# Designing a minibinder for hypoxanthine phosphoribosyltransferase

The target is hypoxanthine phosphoribosyltransferase, a purine salvage enzyme, from Candidatus Uhrbacteria. Its site for the binder combines a helix rich in arginine and lysine with the edge of a neighboring beta sheet.

Target sequence: MRTHKVLLSEGQIRRQVHKIAKRICVDFRGKDLVLVGVLKGAFVFLTDLAREIERLSLYDEGVQSCRIEFMSISSYGESRKPGDMRIELDVRCSLNDCNVILIEDVADSLETLHRVRQILLERHPRELRICVLLQKPDCHKRTDVPLHYVCFSIENAGFVFGYGMDEQEKSRGLPYIAAAQ

The starting minibinder, 92 residues long: SRRLSAAERRAKREELARLVRKYARKKGLSDDRVDRLPARVRAMESADEFLDIMMEIDDDDEPLTVDAKNPGASGGSEFNQMYNIMVEILQR

In silico complex, binder last:
């Protein structure tokens, strides 16, 4: 039985996605773009962002093209060491000399983002930026992972779900972001 | 949440135009810019057009900061009010 409060409304999310899409279109005007989403939590955010970038590029001077790729990454077994990861699904194309934006739902400790960033940098992209739906600055455990695009900064955040992020395998389809009480 | 008649929709467009104008003035836009907004609100045909208008008023590059212990304090209630009216207007 779920009890929750709405933390970020559908309208607020749509507003910030629209804003970030416009910034990306400015920064990558006329260029080919590859969005790499980390499954599963980022899939709604990636989808909405990609669609908004395409819409803006039809009507304004936006990006030249926008490809979507996915990654799925897990920890090895019971390992608790940072950096012990296995790629379960990798991008299906070369990232060499590509303009790449890594898309994540939550930036909390930054340890996972650090490792994924290192993996992608070894693919020799022309440029690699990181875009996250929300960050939890109180949870950051490193300072060497740049977050180039951030929709929300959540203070005193606990567990959040909705808009792609699950609550015990459920609620990914909620149009808003909620917190458990 | 019944659908609005054509007359009700027109009235909601006027209400939204007034709210957007008031909000823009509160945010410090020049009178010239404020005075052009009502016509754009009355003519909008999509949520994206509404969001473009709101972005011109609230042009801030920073992430939206929210305190999870007090999420209403982020100032989102005025935006949510206008957004909900916009949804009613565009609902067929």
């Amino acid at each position: 039985m779920r009890t929750h409060k709405v933390l970020l409304s559908e309208g607020q999310i749509r507003r910030q996605v629209h804003k970030i899409a416009k910034r990306i279109c400015v920064d990558f005007r006329g260029k080919d773009l590859v969005l790499v989403g980390v499954l599963k939590g980022a899939f709604v955010f990636l989808t909405d962002l990609a669609r908004e970038i395409e819409r803006l590029s039809l009507y304004d001077e936006g990006v030249q093209s926008c490809r979507i790729e996915f990654m799925s990454i897990s920890s090895y077994g019971e390992s608790r060491k940072p950096g012990d990861m296995r790629i379960e699904l990798d991008v299906r194309c070369s990232l060499n000399d590509c303009n790449v934006i890594l898309i994540e739902d939550v930036a909390d400790s930054l340890e996972t983002l650090h490792r994924v960033r290192q993996i992608l940098l070894e693919r020799h992209p022309r440029e690699l930026r990181i875009c996250v739906l929300l960050q939890k600055p109180d949870c950051h455990k490193r300072t060497d992972v740049p977050l180039h695009y951030v929709c929300f900064s959540i203070e005193n955040a606990g567990f959040v779900f909705g808009y792609g992020m699950d609550e015990q395998e459920k609620s990914r389809g909620l149009p808003y972001i909620a917190a458990a009480q | 949440s019944r659908r609005l008649s054509a007359a009700e929709r027109r009235a909601k467009r006027e209400e939204l135009a007034r709210l957007v104008r008031k909000y823009a003035r509160k945010k410090g836009l020049s009178d010239d810019r404020v005075d052009r907004l009502p016509a754009r609100v009355r003519a909008m045909e999509s949520a994206d057009e509404f969001l473009d208008i709101m972005m011109e008023i609230d042009d801030d590059d920073e992430p939206l900061t929210v305190d999870a212990k007090n999420p209403g304090a982020s100032g989102g209630s005025e935006f949510n009010q206008m957004y909900n009216i916009m949804v009613e207007i565009l609902q067929r």

The binder's third helix lies against target R14, H18 and K22, its short strand pairs with target C151 through E155, and its fourth helix covers target G11 and Q12. All structures and effects described here come from computational prediction, not measurement. Each step makes one or two replacements in the running best, which begins as the starting design.

## 1. L51V and L64F

Together, L51V and L64F appear to impair predicted binding severely. Originally, binder L51 rests against target R14, R15 and H18, while binder L64 fits against target Q16 and F152. The variant cannot be placed reliably on the target, so there are no new contacts to reveal which replacement does the damage.

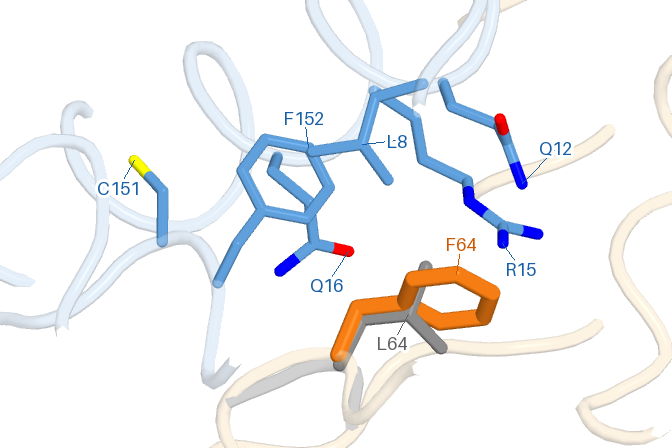
L64F, with the old side chain in gray, the new one in orange, and target residues including Q16 and F152 in blue. In every panel, a dashed line is a polar contact in that particular model; only those that persist from model to model count as bonds in the text.

## 2. A47I and D67L

In the A47I and D67L variant, the binder's predicted hold on the target is weaker. Isoleucine reaches target R14, which alanine only grazed. On the binder's strand, leucine removes a negative charge near target E155 but gives up a hydrogen bond to target N156. Greasy side chains may be a poor match for these polar partners.

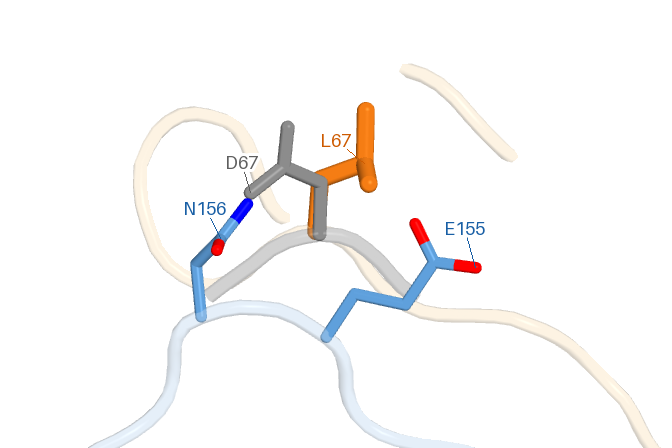
D67L beside target E155 and N156.

## 3. A47D and D61P

Consider A47D with D61P, a pairing that improves predicted binding. The new aspartate on the third helix forms a salt bridge with target R14. The proline loses a backbone hydrogen bond to target R23, though it may stiffen the binder's loop. Elsewhere, binder Y23 gains a hydrogen bond to target R15. Charge pairing is a plausible explanation, but neither replacement is tested alone. Both enter the running best.

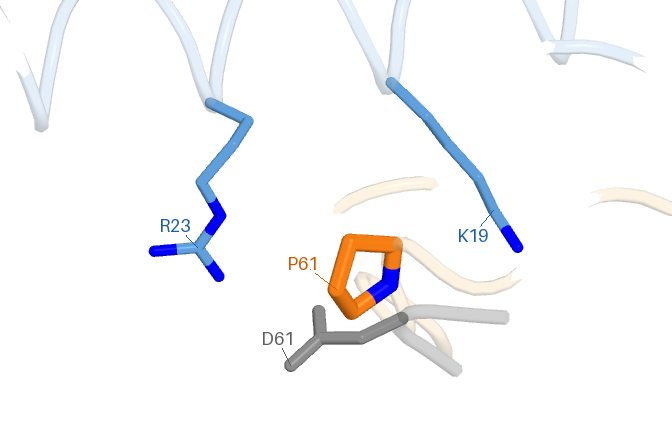
D61P near target K19 and R23.

## 4. V66S and A68E

Here V66S and A68E sharply lower predicted binding. Binder V66 normally leans on target L8 and pairs its backbone with target S153 and E155, and binder A68 continues that pairing. No dependable bound arrangement emerges for the variant. Losing a hydrophobic, strand-favoring valine could be responsible, as could adding an acid near target E155.

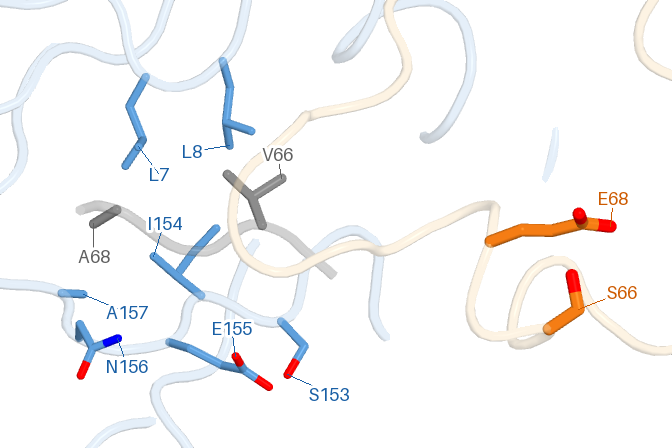
V66S and A68E laid onto the earlier design's pose, near target L7, L8 and S153 through A157.

## 5. D48G

D48G appears to impair binding in the prediction. On the third helix, this aspartate forms salt bridges with target R14 and R55, whereas glycine makes no lasting contact. Those attractions seem to outweigh any repulsion from nearby target E52, and glycine may also loosen the helix.

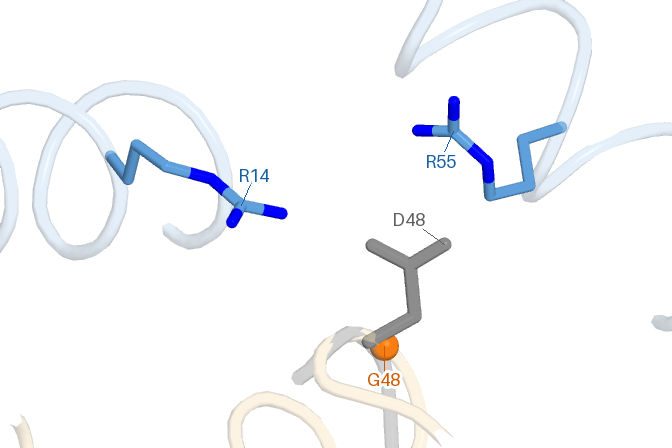
D48G with target R14 and R55.

## 6. L64G

With L64G, the binder's modelled hold is much weaker. The strand keeps its backbone hydrogen bonds to target C151 and S153, but no side chain remains to sit against target Q16 and F152. Because this replacement comes alone, it suggests that backbone pairing needs support from leucine's packing, and perhaps from its lower flexibility.

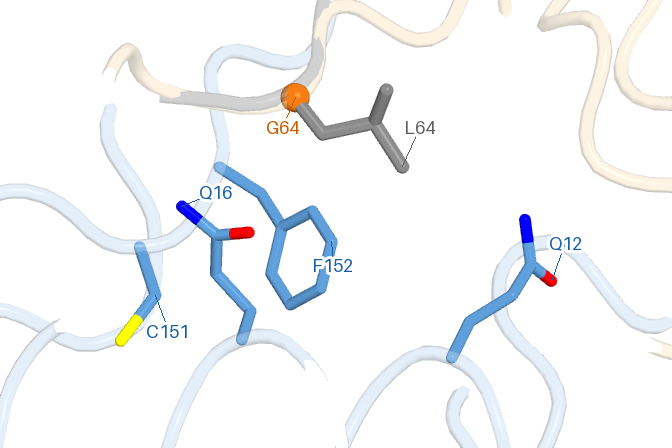
L64G among target Q12, Q16, C151 and F152.

## 7. D52E and P61K

Consider D52E and P61K, which together worsen predicted binding. The longer acid on the third helix trades a salt bridge with target R55 for one with target K22. The loop's new lysine only brushes target Q16 and K19, and binder Y23 loses its hydrogen bond to target R15. Positive charge may be unwelcome beside this basic helix, though either replacement could carry the cost.

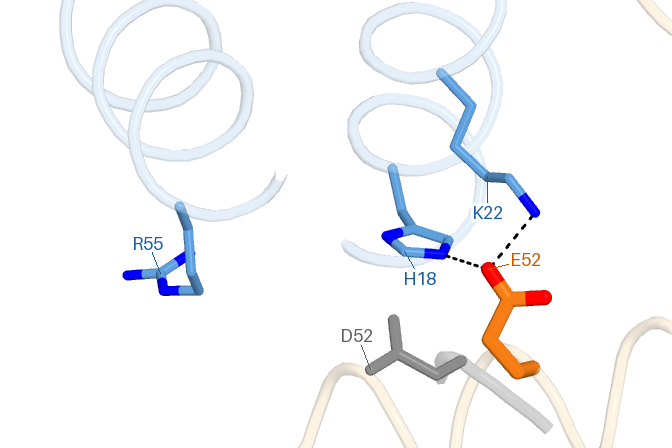
D52E with target H18, K22 and R55.

## 8. D52L and V66L

Here D52L and V66L greatly lower computed binding. At binder position 52, leucine gives up a hydrogen bond to target H18 and the salt bridge to target R55, and finds no new partner. Binder L66 preserves the strand pairing but touches target I154 instead of L8. Lost polar contacts and shifted packing may both contribute.

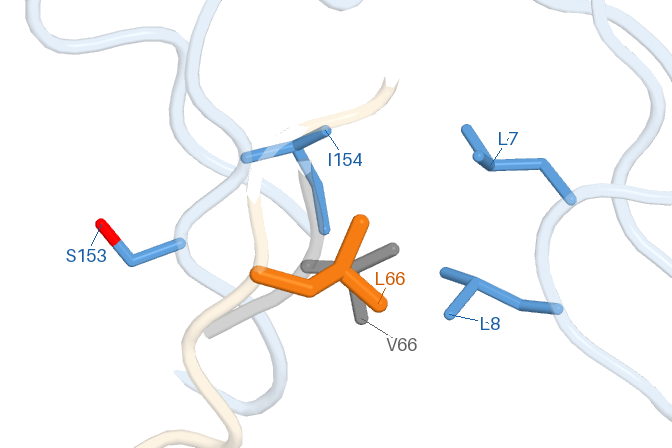
V66L near target L7, L8, S153 and I154.

## 9. D47E and L64N

D47E with L64N appears to impair predicted binding badly. Glutamate keeps the salt bridge to target R14, and asparagine still meets target Q16 and F152, so these contacts do little to explain the drop. One reading, consistent with L64G, is that a polar side chain cannot supply leucine's hydrophobic fit.

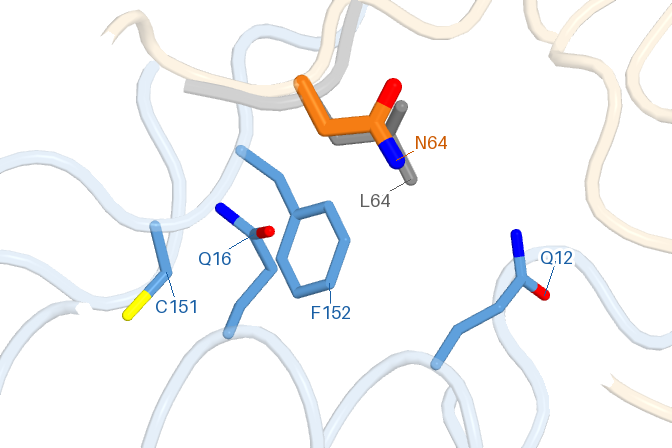
L64N surrounded by target Q12, Q16, C151 and F152.

## 10. D59H

In the D59H variant, the binder's expected hold is weaker. Neither residue at this loop position consistently touches the target, so direct contacts offer no explanation. Removing a negative charge might reduce longer-range attraction to the basic site.

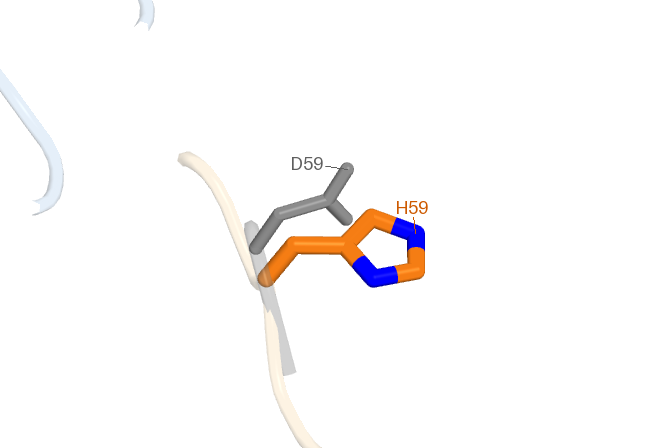
D59H, with no target residue close enough to be drawn.

## 11. G76D

Consider G76D, which improves predicted binding. Glycine on the fourth helix only skims target Q12, while aspartate forms a salt bridge with target R15. Binder N80 loses its hydrogen bond to target S9, but the new charge pair seems to more than compensate. G76D joins A47D and D61P in the running best.

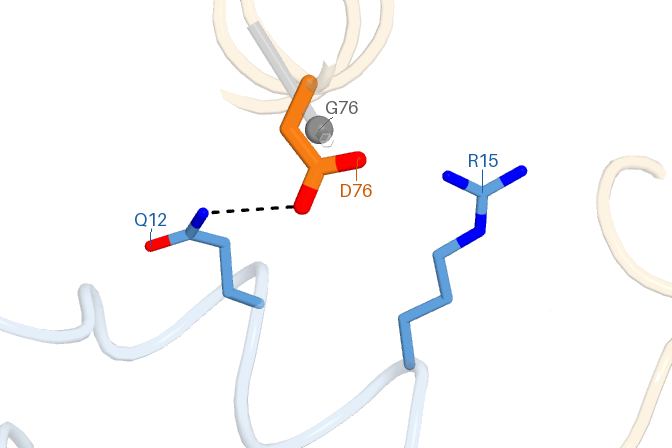
G76D beside target Q12 and R15.

## 12. L51I and P63T

Here L51I and P63T lower modelled binding steeply. Isoleucine still lies against target R14 and H18, and threonine keeps proline's neighbors while adding a hydrogen bond to the backbone of target V150. Binder M55 loses touch with target K22, but the contacts hardly account for so large a fall. Beta branching may suit the helix less well, or the loop may need proline's rigidity.

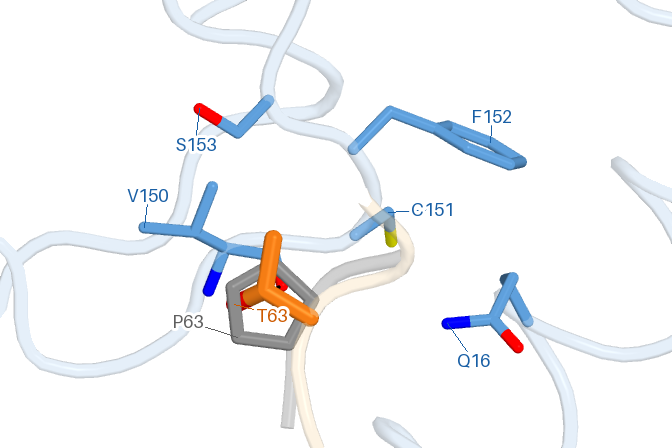
P63T alongside target Q16 and V150 through S153.

## 13. D47N and L64F

D47N and L64F appear to impair computed binding greatly. Neutral asparagine loses the salt bridge to target R14. Phenylalanine retains the strand pairing and still contacts target Q16 and F152. Both variants containing L64F fare poorly, hinting that the ring fits less well than leucine, although each has a second replacement.

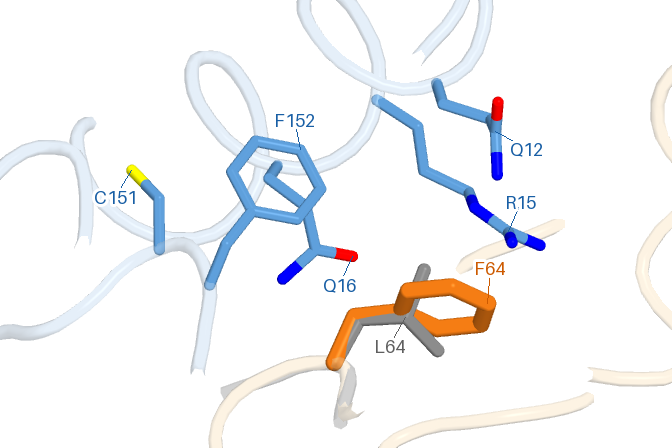
L64F with target Q12, R15, Q16, C151 and F152.

## 14. F79P

In the F79P variant, the predicted hold is far weaker. Phenylalanine on the fourth helix covers target G11 and R15, while proline reaches only the arginine. Binder Y23 and D58 also lose their polar links to target R15. The ring probably fills space left open by the target's glycine, and proline may distort the binder's helix as well.

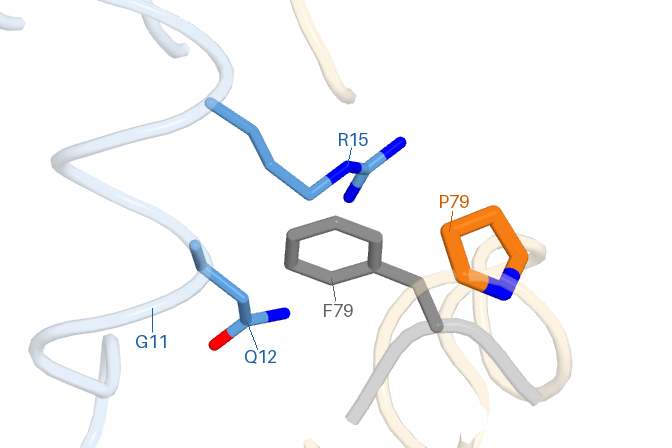
F79P facing target G11, Q12 and R15.

## 15. T65R and Y83F

Consider T65R with Y83F, a combination expected to worsen binding. The strand's threonine rests against target E155, but arginine forms no salt bridge there and merely grazes target S153. On the fourth helix, phenylalanine keeps tyrosine's contact with target G11. Losing a strand-favoring threonine may be the cause, though the missing tyrosine hydroxyl cannot be ruled out.

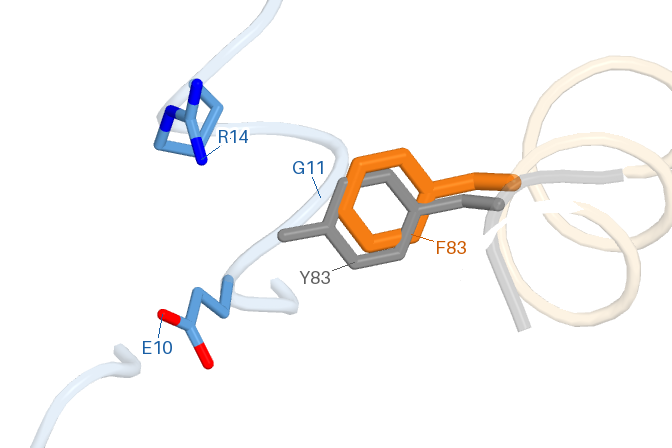
Y83F near target E10, G11 and R14.

## What this target wants

The best design overall comes from step 11 and carries A47D, D61P and G76D. It is predicted to bind far better than the starting design.

Final sequence: SRRLSAAERRAKREELARLVRKYARKKGLSDDRVDRLPARVRAMESDDEFLDIMMEIDDDPEPLTVDAKNPGASGDSEFNQMYNIMVEILQR

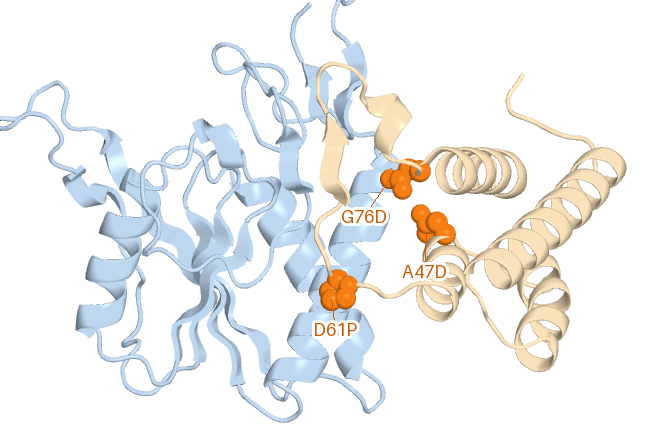
The final complex, with the target in pale blue, the binder in pale orange, and the side chains from A47D, D61P and G76D as orange spheres.

The predictions favor acidic side chains facing the target's arginines. Binder D47 and D48 pair with target R14, binder D48 and D52 with target R55, and binder D58 and D76 with target R15. The evidence is cleanest for D48 and D76, each tested alone. Even binder D59, which lacks a direct partner, is preferred over histidine.

They also favor a binder strand that pairs with target C151 through E155 and adds well-fitted hydrophobic side chains: leucine at 64 against target Q16 and F152, and probably valine at 66 against target L8. On the binder's helices, aromatic F79 covers target G11, and L51 lies across target R14 and H18. Support for keeping binder L51, P61, P63 and T65 is less direct, since it comes from paired replacements.

The changes to avoid, by these predictions, are stripping acids from the basic site's surroundings, putting glycine or proline in place of helical contact residues, and exchanging the binder's L64 for something tiny, polar or aromatic, even when the backbone hydrogen bonds survive.